# Design review: a minibinder against a gammaproteobacterial ATP-binding cassette domain-containing protein

Target sequence, possibly one domain of the protein: MVTLEQFRYLPSDATRPPACFDLHYSTPGMVAIVGDNGSGKSTLAQLMAGWYPDYLPGDIDGTGLLLGVPIGQLPLVEQSPAIQLVQQSPYLQLSGCTFSVEEEVAFGPENLGLQEAEILRRIDEALTLTNCQSLRHRHPGTLSGGETQRVVIASALAMQPRLLVLDEAFSRLTSAATGTLLERLQQWAQERHSLIVLFERNHFPFLTRCQRVWQLRDGALIPLC

Starting binder, 63 residues: MSFFKTREGRREYYARVLRERDRRAYERYQRALETGDEEERERALEELLAVRDIMAKYLGISS

Folding the sequences together gives this model.
């Protein structure tokens, strides 16, 4: 599902030697990449989301495959149904176009041209998984930071991705809410035959739920378990 | 609720809103480059790329 072999990304404005990534993982479930701020976690998350080259200008070297497709081969618009990214800043990831949470979650599936019944089923499932059913009719602009994070995750889940990249996507949730959500997401990934990649700080308390953990440090991925 | 009545109309509206967000985020980013304010540049770039990701994954368009 993800293959990086001596993979390097050289940003157009790079002033430092590029990081060199080695990572292989093809089993459904949940894994984590941990690192401190400034380690390059968010850039690696964006690379795994298929943002190169559309939103990450520069060059690549080595081997990088996402769902068996070379990084940079497909336009982001073609990859985005299969690969979804949720980033740390919750407010920026709401569309600004919708008047209810259910409309916000429906936004992506509508663009896929799915039958209405399938869209409704996906909305219901995503809201249930993220504990957002009670928010269903709320205006997205009224949500707390934690509520917004859950709704953005719901929007990504409604796309039914094969690869779900979560970049510090739980920072506004309580520890209890995070634990419950991760348990549901792990089960969802197994049932969907999907991979979740968490990008978190080194002290993230739920790493024991992950099948594999790497640390991003000094420009390299170091296996931890 | 009307989000299921006509996909083409909703998609056109959504595209218009998101293109305006993209234009404003791009202008913010360009101003930050001109002023050399590194913190503003980083914030503006984050917003710009978030908007473009929304456009790609939810409208199937690239900016």
């Amino acid at each position: 599902m993800v293959t990086l072999e001596q993979f390097r990304y050289l940003p157009s404005d790079a002033t430092r030697p590029p990081a060199c990534f080695d990572l292989h993982y093809s089993t459904p479930g949940m894994v984590a990449i941990v690192g401190d701020n400034g380690s390059g976690k968010s850039t690696l998350a964006q690379l795994m989301a298929g943002w190169y080259p559309d939103y990450l200008p520069g060059d690549i070297d080595g081997t990088g495959l996402l769902l068996g497709v070379p990084i940079g081969q497909l336009p982001l618009v073609e990859q985005s149904p299969a690969i979804q990214l949720v980033q740390q800043s919750p407010y920026l990831q709401l569309s600004g176009c919708t008047f209810s949470v259910e409309e916000e979650v429906a936004f992506g599936p509508e663009n896929l041209g799915l039958q209405e019944a399938e869209i409704l089923r996906r909305i219901d499932e995503a809201l249930t998984l993220t504990n957002c059913q009670s928010l269903r009719h709320r205006h997205p602009g009224t949500l707390s930071g934690g509520e917004t994070q859950r709704v953005v995750i719901a929007s990504a889940l409604a796309m039914q991705p094969r690869l779900l990249v979560l970049d510090e996507a739980f920072s506004r949730l309580t520890s209890a809410a995070t634990g419950t959500l991760l348990e549901r997401l792990q089960q969802w990934a197994q049932e969907r035959h999907s991979l979740i990649v968490l990008f978190e700080r080194n002290h993230f308390p739920f790493l024991t739920r992950c099948q594999r953990v790497w640390q991003l440090r000094d420009g390299a991925l170091i296996p931890l378990c | 609720m009307s989000f299921f009545k006509t996909r083409e109309g909703r998609r056109e509206y959504y595209a218009r809103v998101l293109r305006e967000r993209d234009r404003r985020a791009y202008e913010r980013y360009q101003r930050a480059l001109e002023t050399g304010d590194e913190e503003e540049r980083e914030r503006a770039l984050e917003e710009l790329l978030a908007v473009r990701d929304i456009m790609a994954k939810y409208l199937g368009i690239s900016s």

The binder presents two helices. Helix 1 lays Y14, V17 and L18 against target C97, with Y14 and L18 also reaching target F107. Helix 2 runs from target L92 past target W51, Y55 and L76, ending beside target F107 and N111. All structures and binding effects here are computational predictions, with no experimental measurements behind them.

## 1. L18->N and Y58->L

Combining L18->N in helix 1 with Y58->L in helix 2 is strongly disfavored by the calculation. L18 packs against target C97 and F107, whereas asparagine only grazes target S95 and C97. Leucine at 58 keeps target F107 but loses target G108 and the hydrogen bond to target N111. Thinner packing around target F107 is a plausible cause, though neither mutation is isolated.

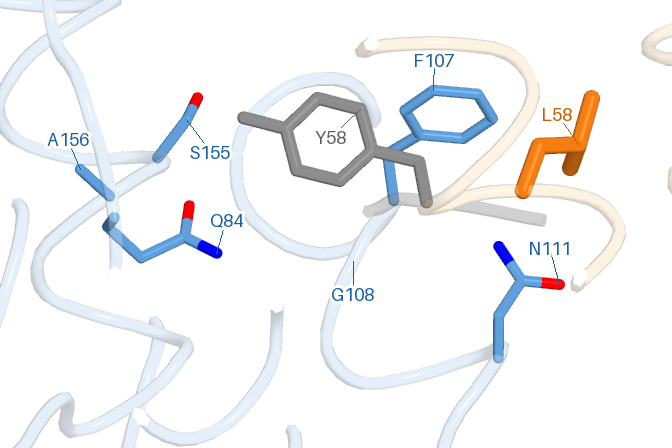
Y58->L, with the old side chain gray, the new one orange, and target residues including F107, G108 and N111 blue. Throughout, dashed lines are the polar contacts of just the one model drawn; the description keeps to bonds found in a majority of the models.

## 2. F4->Q and K57->I

With F4->Q in the N-terminal loop and K57->I in helix 2, the modelled interface is about as good as before. Q4 reaches target E116, where phenylalanine has no steady partner. Isoleucine gives up lysine's hydrogen bond to the target L85 backbone, while its own backbone bonds to target N111. Gains and losses may cancel, and the start remains the running best.

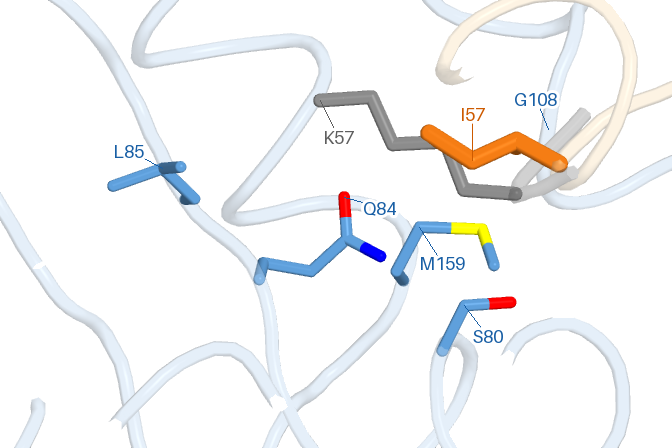
K57->I beside target S80, Q84 and L85.

## 3. L18->F and Y58->L

The modelled interface deteriorates sharply with L18->F and Y58->L. F18 lies against target S95 and C97 but leaves target F107. L58 retains tyrosine's contacts and adds target M159. That casts suspicion on a poorly fitting ring at 18, although both failing mutants so far share Y58->L.

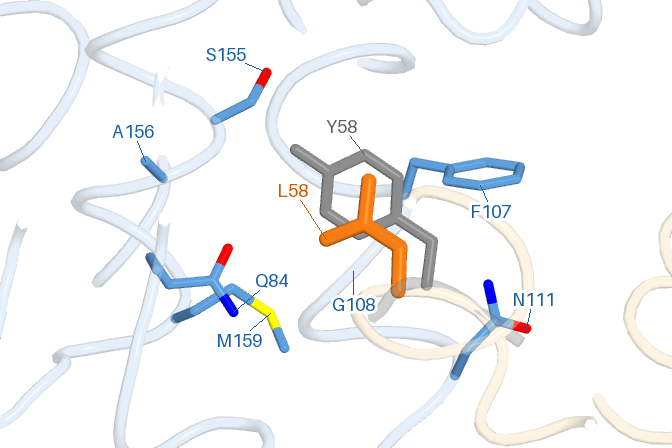
Y58->L among target F107, G108, N111 and M159.

## 4. G60->L

The calculation is essentially indifferent to G60->L in the C-terminal loop. Glycine skims target V77 and N111; leucine packs against both, plus target P81 and L112. However, binder R7, D53 and K57 lose their original hydrogen bonds, which may offset the added burial. Glycine stays.

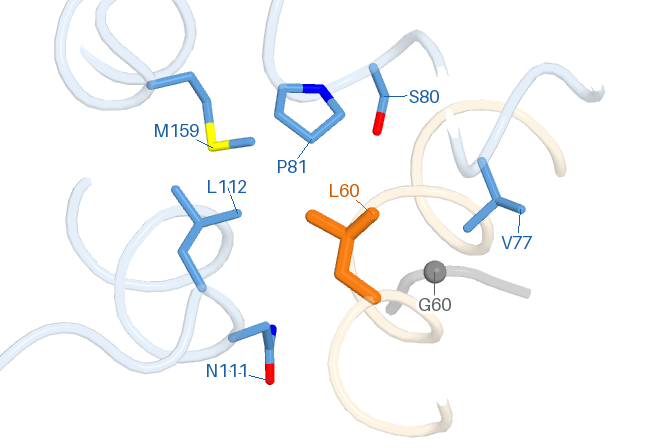
G60->L near target V77, P81, N111 and L112.

## 5. D53->Y and K57->R

Together, D53->Y and K57->R in helix 2 are favored by the calculation. Aspartate contacts only target W51. Tyrosine drops the hydrogen bond there, but spreads over target W51, L76 and L85 and bonds to the target L85 backbone. Position 57 switches its hydrogen bond from that backbone to target Q84. A ring with a polar tip seems well suited to this largely nonpolar patch, although the gain belongs to the pair. Both mutations enter the running best.

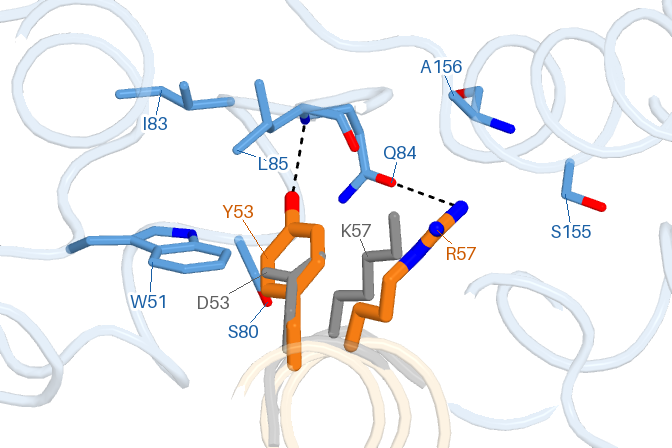
D53->Y and K57->R with target W51, Q84 and L85.

## 6. M1->I and R52->I

The mutant carrying M1->I at the N-terminus and R52->I in helix 2 is heavily disfavored by the calculation. I1 brushes target F99 and E103, where methionine has no steady contact. I52 still touches target Y55 but loses its backbone hydrogen bond to it, and binder L49 loses that tyrosine too. A looser hold on target Y55 may be responsible.

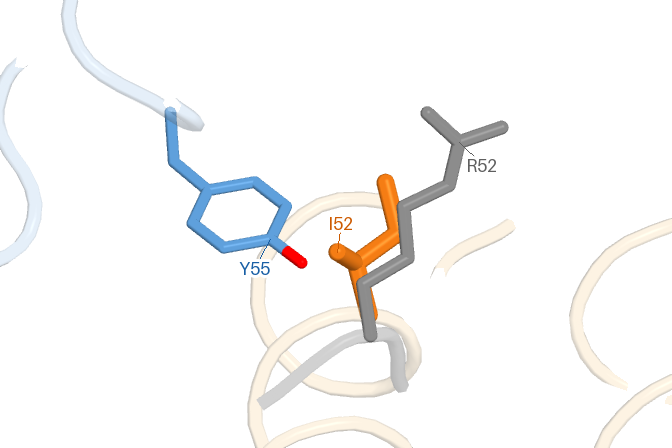
R52->I next to target Y55.

## 7. L49->V and G60->D

Under L49->V and G60->D, the modelled interface deteriorates. Leucine in helix 2 spans target W51 and Y55, while the shorter valine reaches only the tryptophan. D60, like glycine, hardly meets target V77. Lost packing is the visible explanation, but a cost from the new charge cannot be excluded.

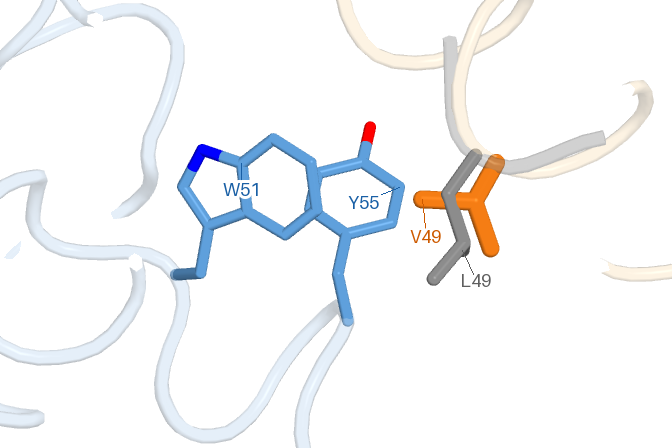
L49->V beside target W51 and Y55.

## 8. Y53->F and I54->V

The calculation strongly disfavors Y53->F with I54->V. In the running best, Y53 bonds to the target L85 backbone and I54 rests on target Q93 and S95. The mutations trim a hydroxyl and a methyl group. The mutant cannot be placed reliably on the target, so there are no new contacts to interpret.

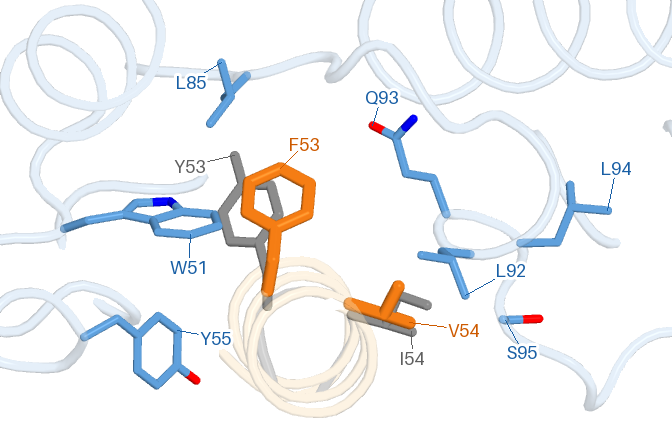
Y53->F and I54->V with target W51, L85, Q93 and S95.

## 9. Y53->F

On its own, Y53->F makes the modelled interface deteriorate greatly. The ring still meets target W51 and L76, but both the packing and the hydrogen bond with target L85 disappear. Since only the hydroxyl is removed, it probably anchors the ring by pairing with the target backbone.

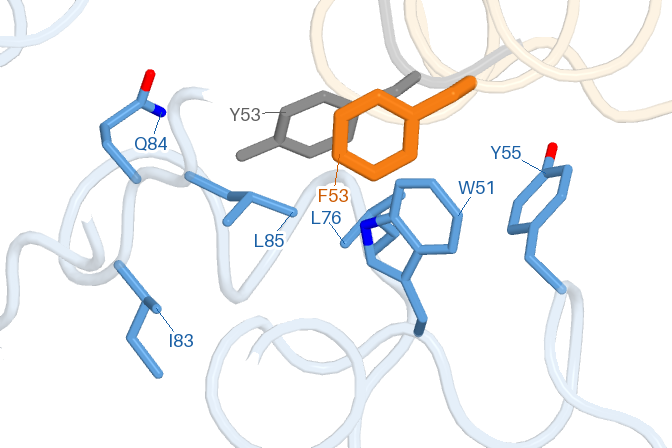
Y53->F among target W51, L76 and L85.

## 10. R21->A and E46->S

R21->A in helix 1, paired with E46->S in helix 2, is disfavored by the calculation. Arginine hydrogen-bonds to the backbone of target L94 and S95, which alanine's methyl group cannot do. Serine keeps little of glutamate's packing against target L92, and binder E47 loses that contact too. Both mutations may loosen the hold on this stretch.

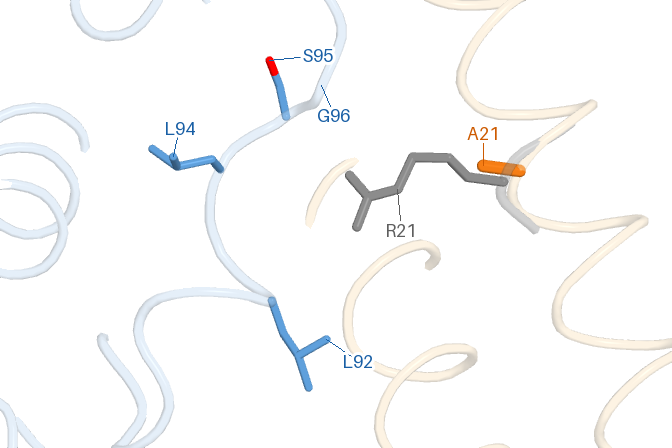
R21->A facing target L92, L94, S95 and G96.

## 11. L18->D and R21->Y

A large deterioration of the modelled interface follows L18->D with R21->Y, and no dependable binding arrangement emerges. Aspartate puts charge where leucine covers target C97 and F107, while tyrosine replaces the arginine bonded to the target L94 and S95 backbone. Either could unseat helix 1.

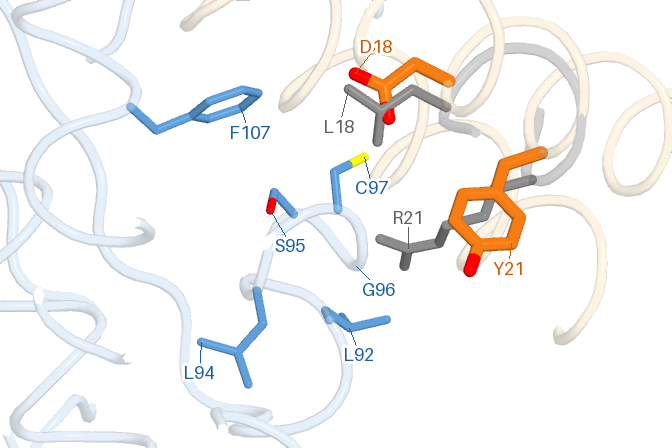
L18->D and R21->Y near target L94, S95, C97 and F107.

## 12. Y58->N

The modelled interface improves with Y58->N. Tyrosine lies against target S95, F107 and G108, with a backbone hydrogen bond to target N111. Asparagine keeps only target F107 and G108, but adds a hydrogen bond to the latter's backbone; binder Y53 also gains target Y55. A compact amide may suit the accessible backbone at this glycine better than a bulky ring. N58 joins Y53 and R57 in the running best.

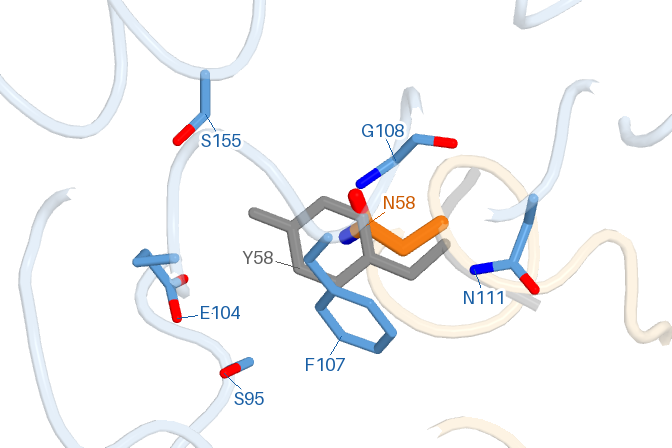
Y58->N with target S95, F107, G108 and N111.

## 13. L18->D

L18->D alone is strongly disfavored by the calculation. The binder again lacks a reliable placement, even with R21 intact. Replacing leucine with a carboxylate against target C97 and F107 probably both removes nonpolar packing and costs the charge its surrounding water.

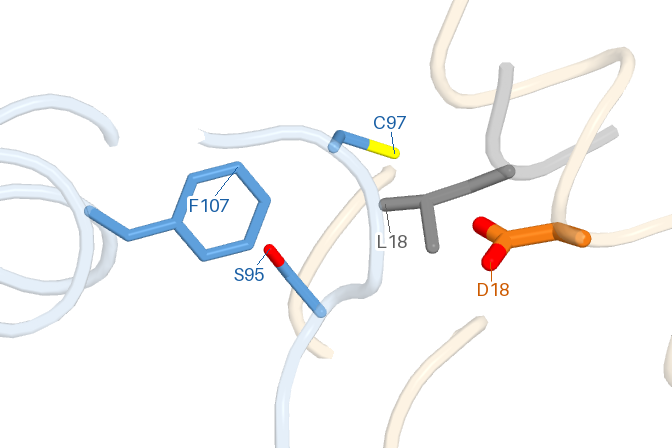
L18->D beside target S95, C97 and F107.

## 14. A50->Y

With A50->Y in helix 2, the modelled interface deteriorates severely. Alanine touches only target L92; tyrosine adds target W51, Q87 and Q93, hydrogen-bonding to the last. Yet binder I54 loses target Q93, and binder N58 loses its bond to target G108. The ring may win its contacts by displacing the rest of the helix.

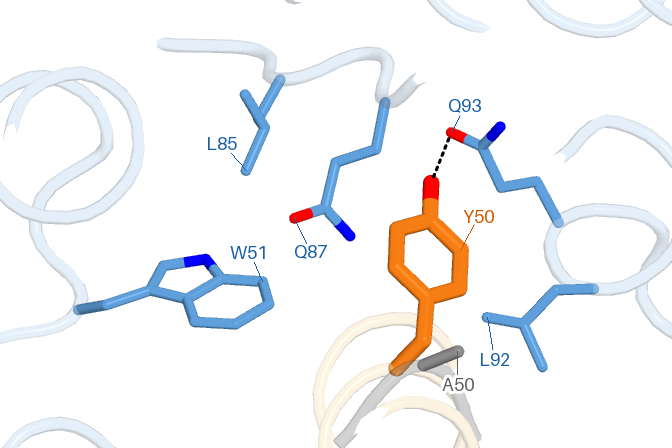
A50->Y among target W51, Q87, L92 and Q93.

## 15. S62->A

S62->A in the C-terminal loop is neither favored nor disfavored by the calculation. Both residues make only glancing contact with target V77, so the hydroxyl appears to contribute little. The running best keeps serine.

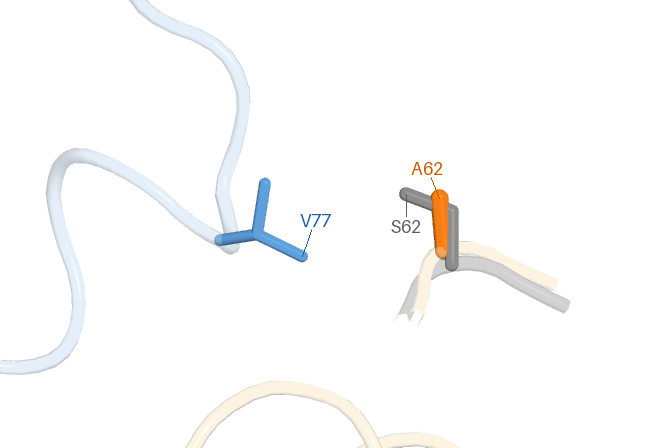
S62->A near target V77.

## 16. L59->E

The calculation disfavors L59->E at the end of helix 2. Leucine rests on target F107, whereas glutamate leaves it and just brushes target V77. Binder N58 loses its bond to target G108, and binder A56 loses target L76. The aromatic surface likely prefers a nonpolar partner, whose removal unsettles its neighbors.

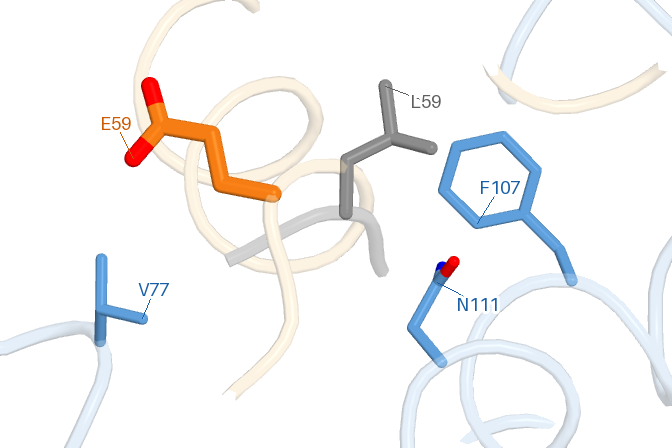
L59->E with target V77, F107 and N111.

## 17. L49->E and A50->H

The modelled interface deteriorates when L49->E accompanies A50->H. Glutamate keeps target W51 and bonds to target Q46, but loses target Y55. Histidine adds target Q93 to alanine's contact with target L92. Meanwhile, binder Y53 loses target Y55 and binder N58 loses its hydrogen bond. These losses resemble earlier ones at 49 and 50, so either mutation could contribute.

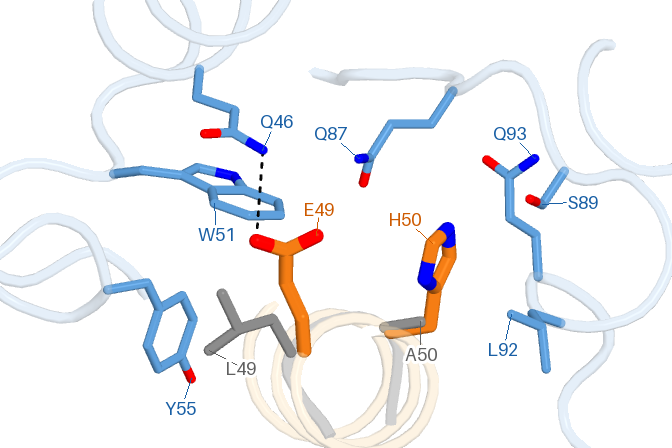
L49->E and A50->H near target Q46, W51, Y55, L92 and Q93.

## The resulting design

The overall best comes from mutant 12 and carries D53->Y, K57->R and Y58->N. The calculation strongly favors it over the start, and its interface is predicted with confidence.

Final sequence: MSFFKTREGRREYYARVLRERDRRAYERYQRALETGDEEERERALEELLAVRYIMARNLGISS

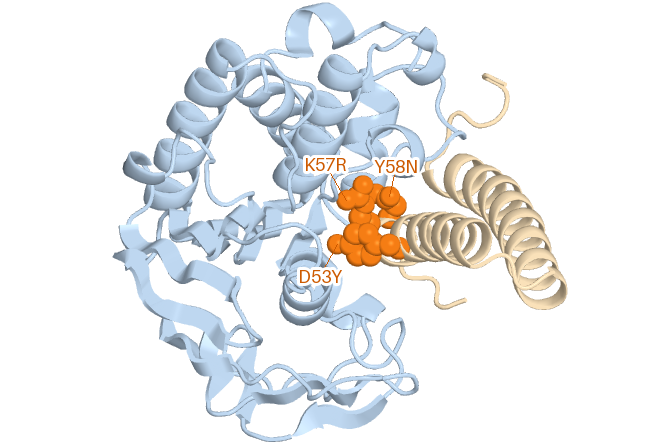
The whole complex, with the target pale blue, the binder pale orange, and the side chains from D53->Y, K57->R and Y58->N as orange spheres.

## What this target wants

The predictions favor nonpolar packing combined with hydrogen bonds to the target backbone. The clearest preferences are tyrosine at binder position 53, covering target W51 and L76 while bonding to target L85, and asparagine at 58, bonding to target G108. Leucines at binder positions 18 and 59 suit target F107, and position 50 appears to need a small side chain.

Paired mutations suggest, less firmly, keeping binder R21 at the target L94 and S95 backbone, binder L49 and R52 on target Y55, and binder R57 near target Q84 and L85. Binder R10 forms a salt bridge with target E110 and binder R11 bonds to target N111, but neither is tested.

The predictions argue against acidic residues facing target F107, removal of the binder Y53 hydroxyl, and bulk at binder position 50. Extra contacts from the terminal loops bring no predicted gain in mutants that also lose existing hydrogen bonds.